The surface this binder covers lies toward the C-terminal end of a SET domain-containing protein from Streptomyces, and takes in a short helical stretch and the loops around it.

Target: MRHESHVQETSFHAGGKGYNALRALKVGEVVSPLTGRIRVGAPTVYSVQVSRDEHLDPENLHFLNHSCVPNTFLDTEASHVIAIRPIAEGEPLSFFYPSTEWEMGNPFPCACGATACLGTITGASALPAVVLEGYALNAHIRELLAERDATGALVRD

Starting minibinder, 67 residues: QSFVEEFLRFLEFLKSQDELAKIVGRHFKGKIEEGLLTDEEIRRRYEKIKEYYPKAFKKFQEFIKSQ

On the target, P128, V130 and V131 form a nonpolar patch beside the acidic E133. A loop carrying T115 and A116 lies to one side, and the tail, L154 to D157, to the other. The binder meets them mainly with its second and third helices and the start of its fourth.

All structures here are computed, and each change in binding is a prediction rather than a measurement. Each step mutates the binder and is compared with the template, the best design so far.

What does Y52E, in the third helix, do to the starting design?

Prediction: Binding is essentially unchanged. The tyrosine rests against target V130 and R156, while glutamate keeps only R156. Binder K48 now reaches V130 and L20 reaches P128, which may make up for the missing ring. The template stays.

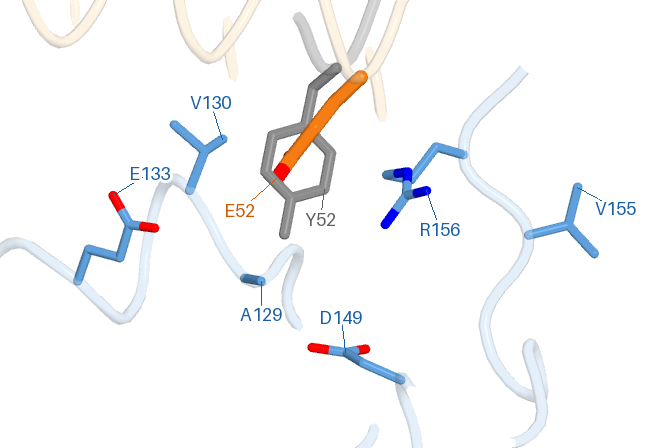
Y52E near target V130, E133 and R156, with the old side chain in gray, the new one in orange and target residues in blue. Dashes in these pictures mark polar contacts in a single prediction; some don't hold up in repeat predictions, and the text doesn't count them.

What if the third helix takes I49L and Y52W together?

Prediction: The pair is expected to reduce affinity and is dropped. Leucine touches target V130 as isoleucine did. Tryptophan keeps R156, trades V130 for P128 and L154, and makes a backbone hydrogen bond with D157. Binder R44 gains a salt bridge to E133, but V24 loses V130. Looser packing around that valine may be the cost, though neither mutation is isolated.

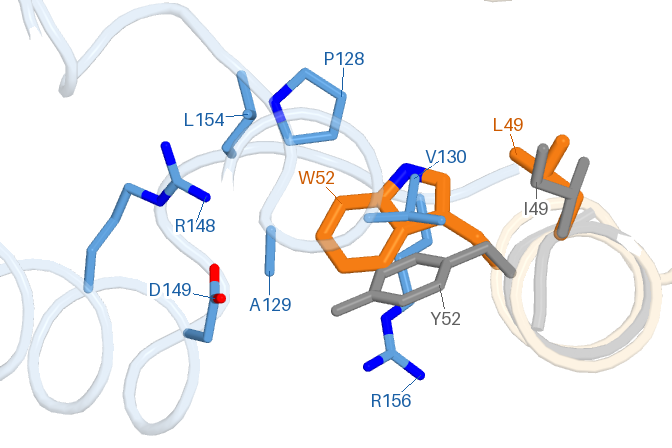
Y52W and I49L with target P128, V130, L154 and R156.

How do G30F, in the second helix, and E51N, in the third, fare?

Prediction: A large loss, so the template is unchanged. G30 only grazes target T115 and A116, and E51 grazes R156. The mutant cannot be placed on the target with confidence, leaving no new contacts to read. A phenyl ring may not fit where glycine sat, but E51N could also contribute.

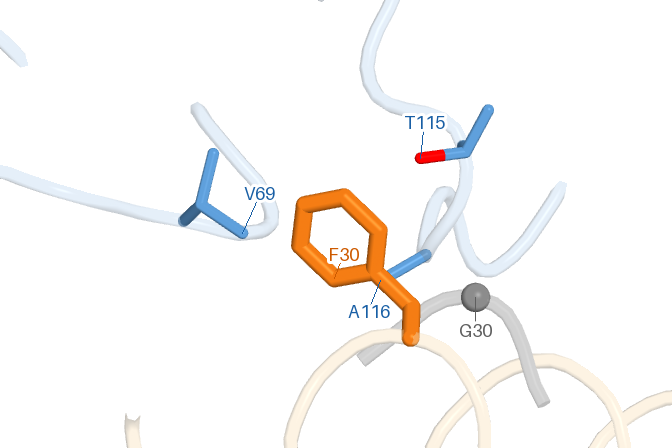
G30F beside target V69, T115 and A116.

What comes of A56S, near the start of the fourth helix?

Prediction: Affinity is higher, and this design becomes the template. Alanine bonds to target D157 through its backbone alone. Serine keeps that hydrogen bond and adds one from its hydroxyl, a small donor well suited to an aspartate and the likely source of the gain. Meanwhile, target E133 exchanges its salt bridge with K48 for a hydrogen bond with Y52.

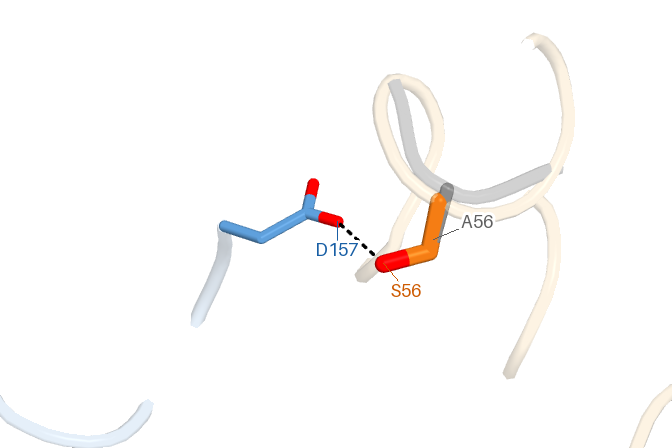
A56S next to target D157.

What happens when V24A shortens a side chain in the second helix?

Prediction: Binding is greatly reduced, and valine stays. Its branched side chain sits against target P128 and V130, whereas alanine only brushes V130 and V131. Binder Y53 picks up V130, but this apparently cannot replace a close fit on the nonpolar patch.

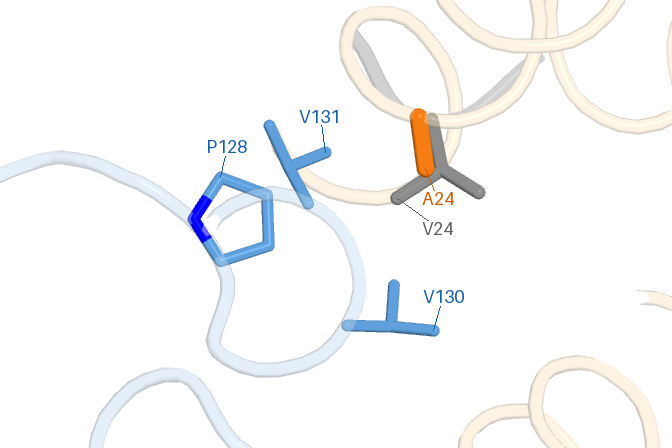
V24A facing target P128, V130 and V131.

How does the third helix take K48Y?

Prediction: Affinity is much lower, so lysine is retained. In this template K48 lies at the fringe of target V130 and E133. Tyrosine settles against V130, and the hydrogen bond from Y52 to E133 disappears. Removing a positive charge near E133 may matter, but the contacts do not fully explain so large a loss.

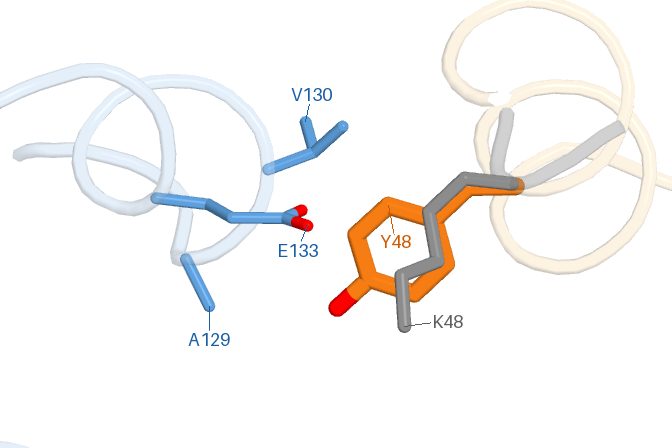
K48Y with target A129, V130 and E133.

Does L20S, early in the second helix, make a difference?

Prediction: Binding stays about the same, as does the template. Leucine lies against target P128 and L154, while serine scarcely reaches P128. Binder K48 regains its salt bridge to E133, and Y52 leaves its hydrogen bond there to touch P128 and bond to the A129 backbone. These adjustments may offset the lost leucine packing.

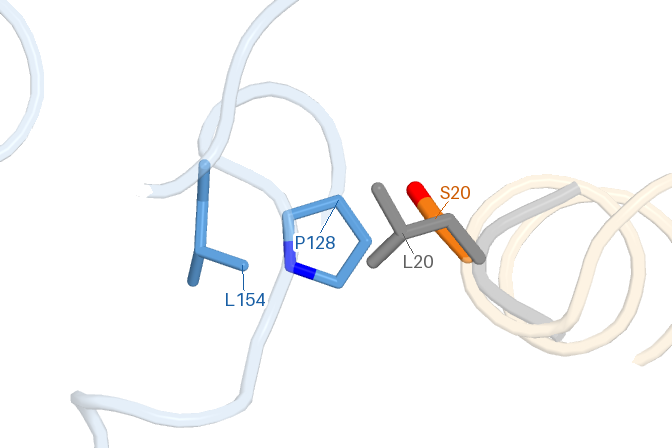
L20S near target P128 and L154.

What about R26Q in the second helix, with L36E in the following loop?

Prediction: No clear change, and neither is carried forward. R26 skims the target loop around T115 and L118, and glutamine skims only T115. L36 is marginally in touch with V69, and glutamate finds no lasting partner. Binder K31 gains contact with A116. Both mutated positions seem peripheral.

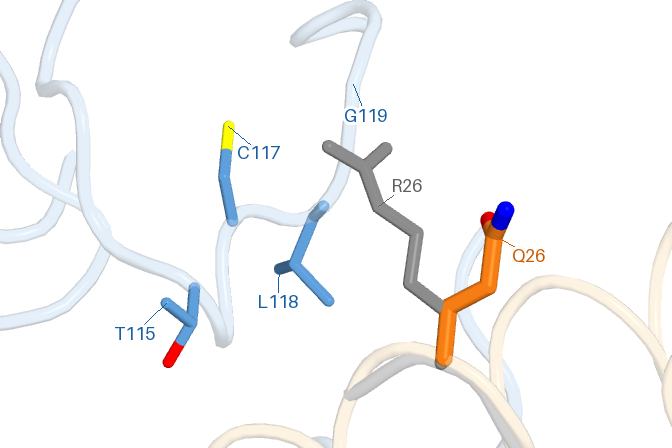
R26Q beside target T115, C117, L118 and G119.

What does Y52E do now that the template carries S56?

Prediction: This time it is expected to reduce affinity, so tyrosine remains. Here Y52 touches target V130 and R156 and hydrogen-bonds to E133. Glutamate keeps just the backbone bond with D157 and puts a negative charge near E133, while K48 again reaches V130. The earlier template had no bond from Y52 to E133 to lose, which may explain why the same mutation was neutral there.

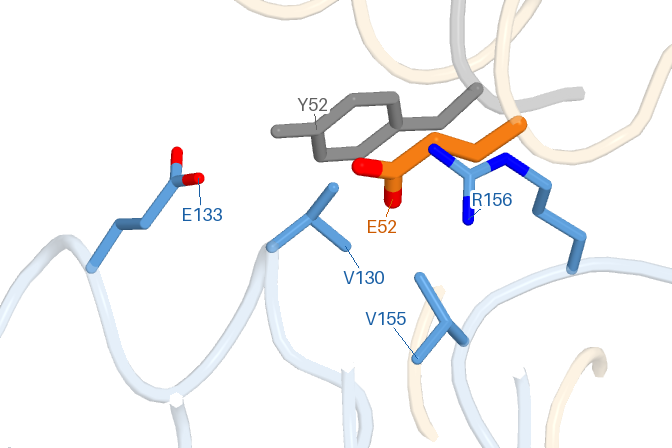
Y52E among target V130, E133, V155 and R156.

Where do E34D, in the second helix, and D39E, in the third, lead?

Prediction: Binding is improved, and both mutations enter the template. E34 leans on target T115 and hydrogen-bonds to its side chain and backbone; the shorter aspartate keeps only the side-chain bond. Position 39 has no persistent target contact with either residue, and Y52 gains V155. The contacts do not readily explain the gain, and neither mutation can be credited alone.

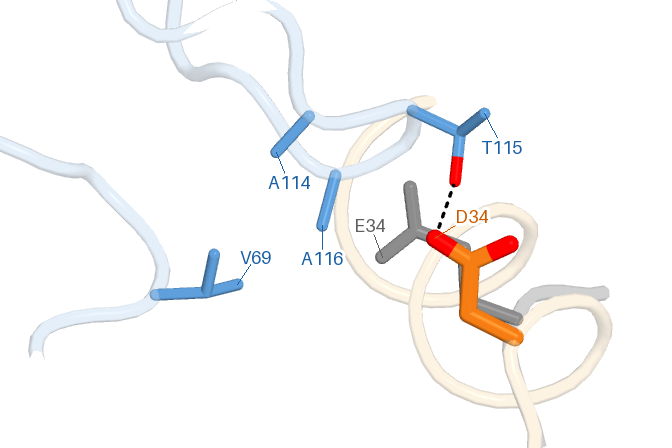
E34D with target A114, T115 and A116.

What is the effect of L20D together with I49V?

Prediction: Affinity is lower, and the pair is set aside. Aspartate keeps target P128, gives up L154 and forms a salt bridge with R156. The smaller valine at 49 nearly loses V130, while binder P54 gains D157. Thinner cover on V130 or a charge beside nonpolar P128 could outweigh the new ion pair.

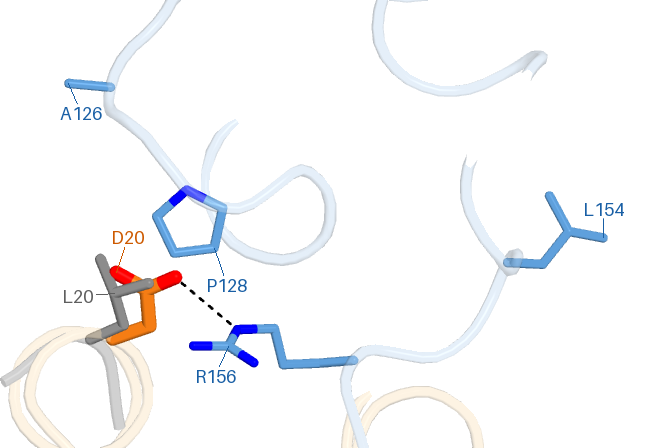
L20D near target P128, L154 and R156.

And if L20D is combined with V24A?

Prediction: A large loss, leaving the template as it is. D20 again touches target P128 and pairs with R156 while losing L154. A24 retreats from P128 and V130. Binder I23 gains P128, and Y52 loses V155. Since V24A alone gave a large predicted loss, it could account for much of this one.

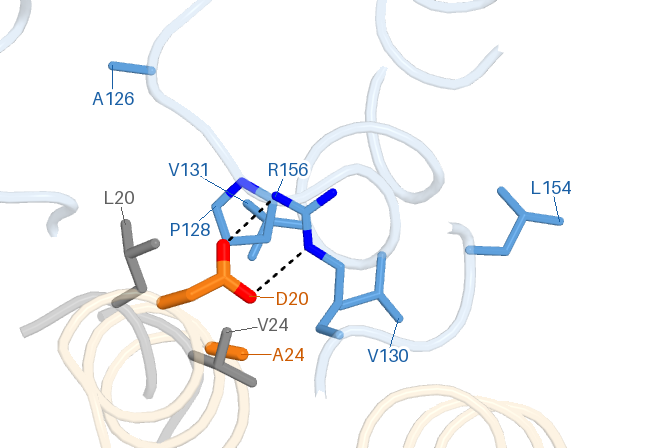
L20D and V24A with target P128, V130, L154 and R156.

How does L20D behave alongside Q1M at the binder's N-terminus?

Prediction: Binding is reduced, and neither is kept. Position 1 has no stable target contact before or after. D20 abandons P128 and L154 for a salt bridge with R156. Binder Y52 shifts its backbone bond from D157 to R156, Y53 touches R156, and K48 pairs with E133. Aspartate is the likelier cause, though not isolated. As serine was tolerated here, the charge may matter more than the missing leucine.

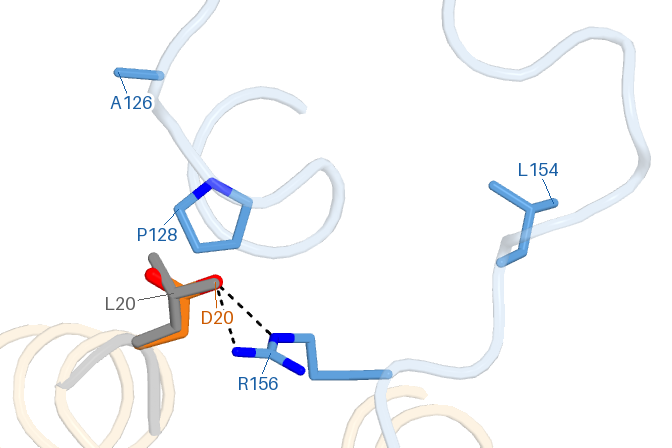
L20D with target A126, P128, L154 and R156.

What follows from V24A with Y53E, in the loop after the third helix?

Prediction: The pair is expected to reduce affinity sharply and is not adopted. Alanine again makes only glancing contact with the nonpolar patch. Y53 lies against target D157, but glutamate, which shares that residue's charge, does not stay in contact. Binder Y52 loses V155 and its bonds to E133 and D157, while L20 gains R156 and I23 gains P128. V24A may suffice for the loss, so the share of Y53E is unknown.

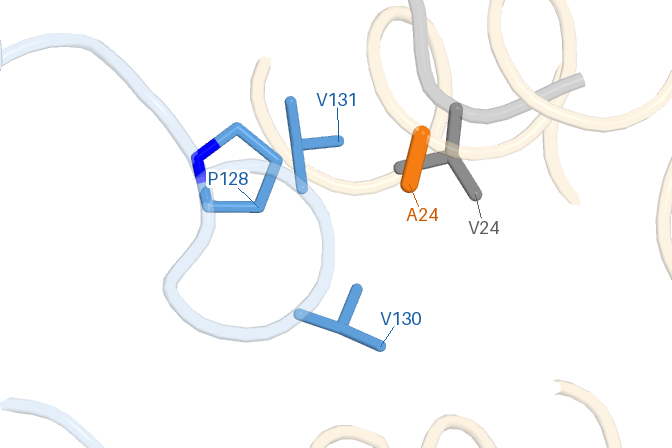
V24A opposite target P128, V130 and V131.

What do K31P, in the second helix, and S56E bring?

Prediction: A loss, so the template stands. K31 lightly touches target A116 and G134; proline presses against T115 and A116, but tends to distort helices. Glutamate at 56 loses serine's hydrogen bonds to D157, plausibly through repulsion. Binder L20 and I23 shift toward L127, and the contacts of L20 with L154, D34 with T115 and I49 with V130 vanish. Either mutation could be responsible.

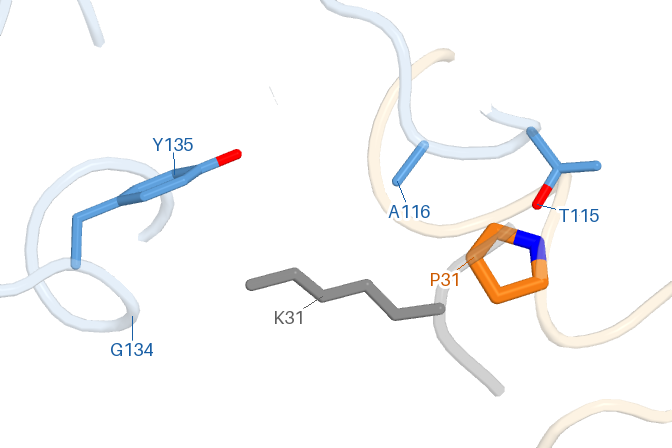
K31P beside target T115, A116 and G134.

What does R45Y do in the third helix?

Prediction: Affinity is about level, and the template is kept. Arginine hovers near target E133 and G134, whereas tyrosine reaches V130. Binder K48 forms its salt bridge with E133, and Y52 loses V155. As with K48Y, an extra ring against V130 brings no predicted gain.

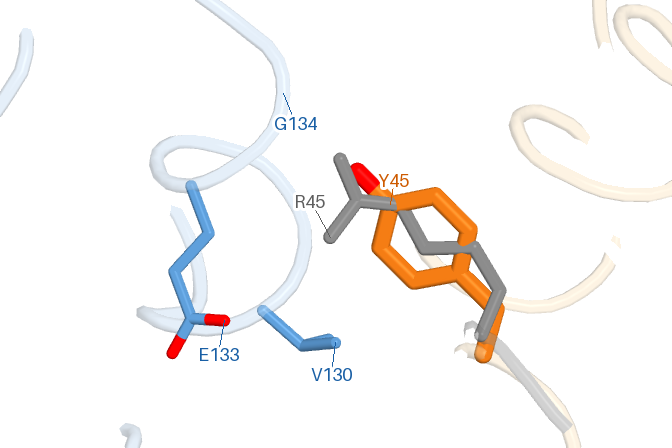
R45Y near target V130, E133 and G134.

The best design overall carries A56S, E34D and D39E. Its interface is modelled with confidence, and its predicted binding is far better than that of the start.

Final design: QSFVEEFLRFLEFLKSQDELAKIVGRHFKGKIEDGLLTEEEIRRRYEKIKEYYPKSFKKFQEFIKSQ

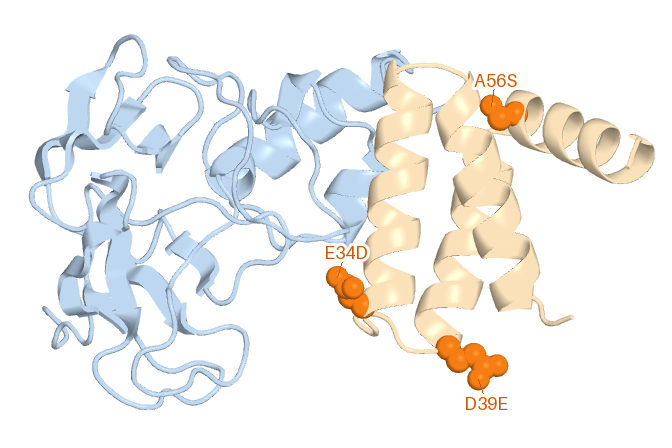
The final complex, with the target in pale blue, the binder in pale orange and side chains that differ from the start as orange spheres.

For this target, the predictions favor close nonpolar packing on P128, V130 and V131, supplied by binder V24, F28 and I49. The evidence is strongest for V24, since every design with alanine there shows a large predicted loss. H27, never mutated, bonds to the A116 backbone and touches L118, V131 and Y135. L20 covers P128 and L154, although serine is tolerated.

Around this patch, the predictions favor well-placed hydrogen bonds: a small hydroxyl at 56 for target D157, which Y53 and K55 also contact, and tyrosine at 52 to span V130, E133 and the tail. Aspartate at 34 bonds to T115 and is favored together with D39E.

They argue against shrinking V24, putting tyrosine at 48 or, once S56 is present, placing glutamate at 52 near target E133. Acids at 20, 53 and 56, bulk at 30 and proline at 31 are also suspect, though each appears only alongside another mutation.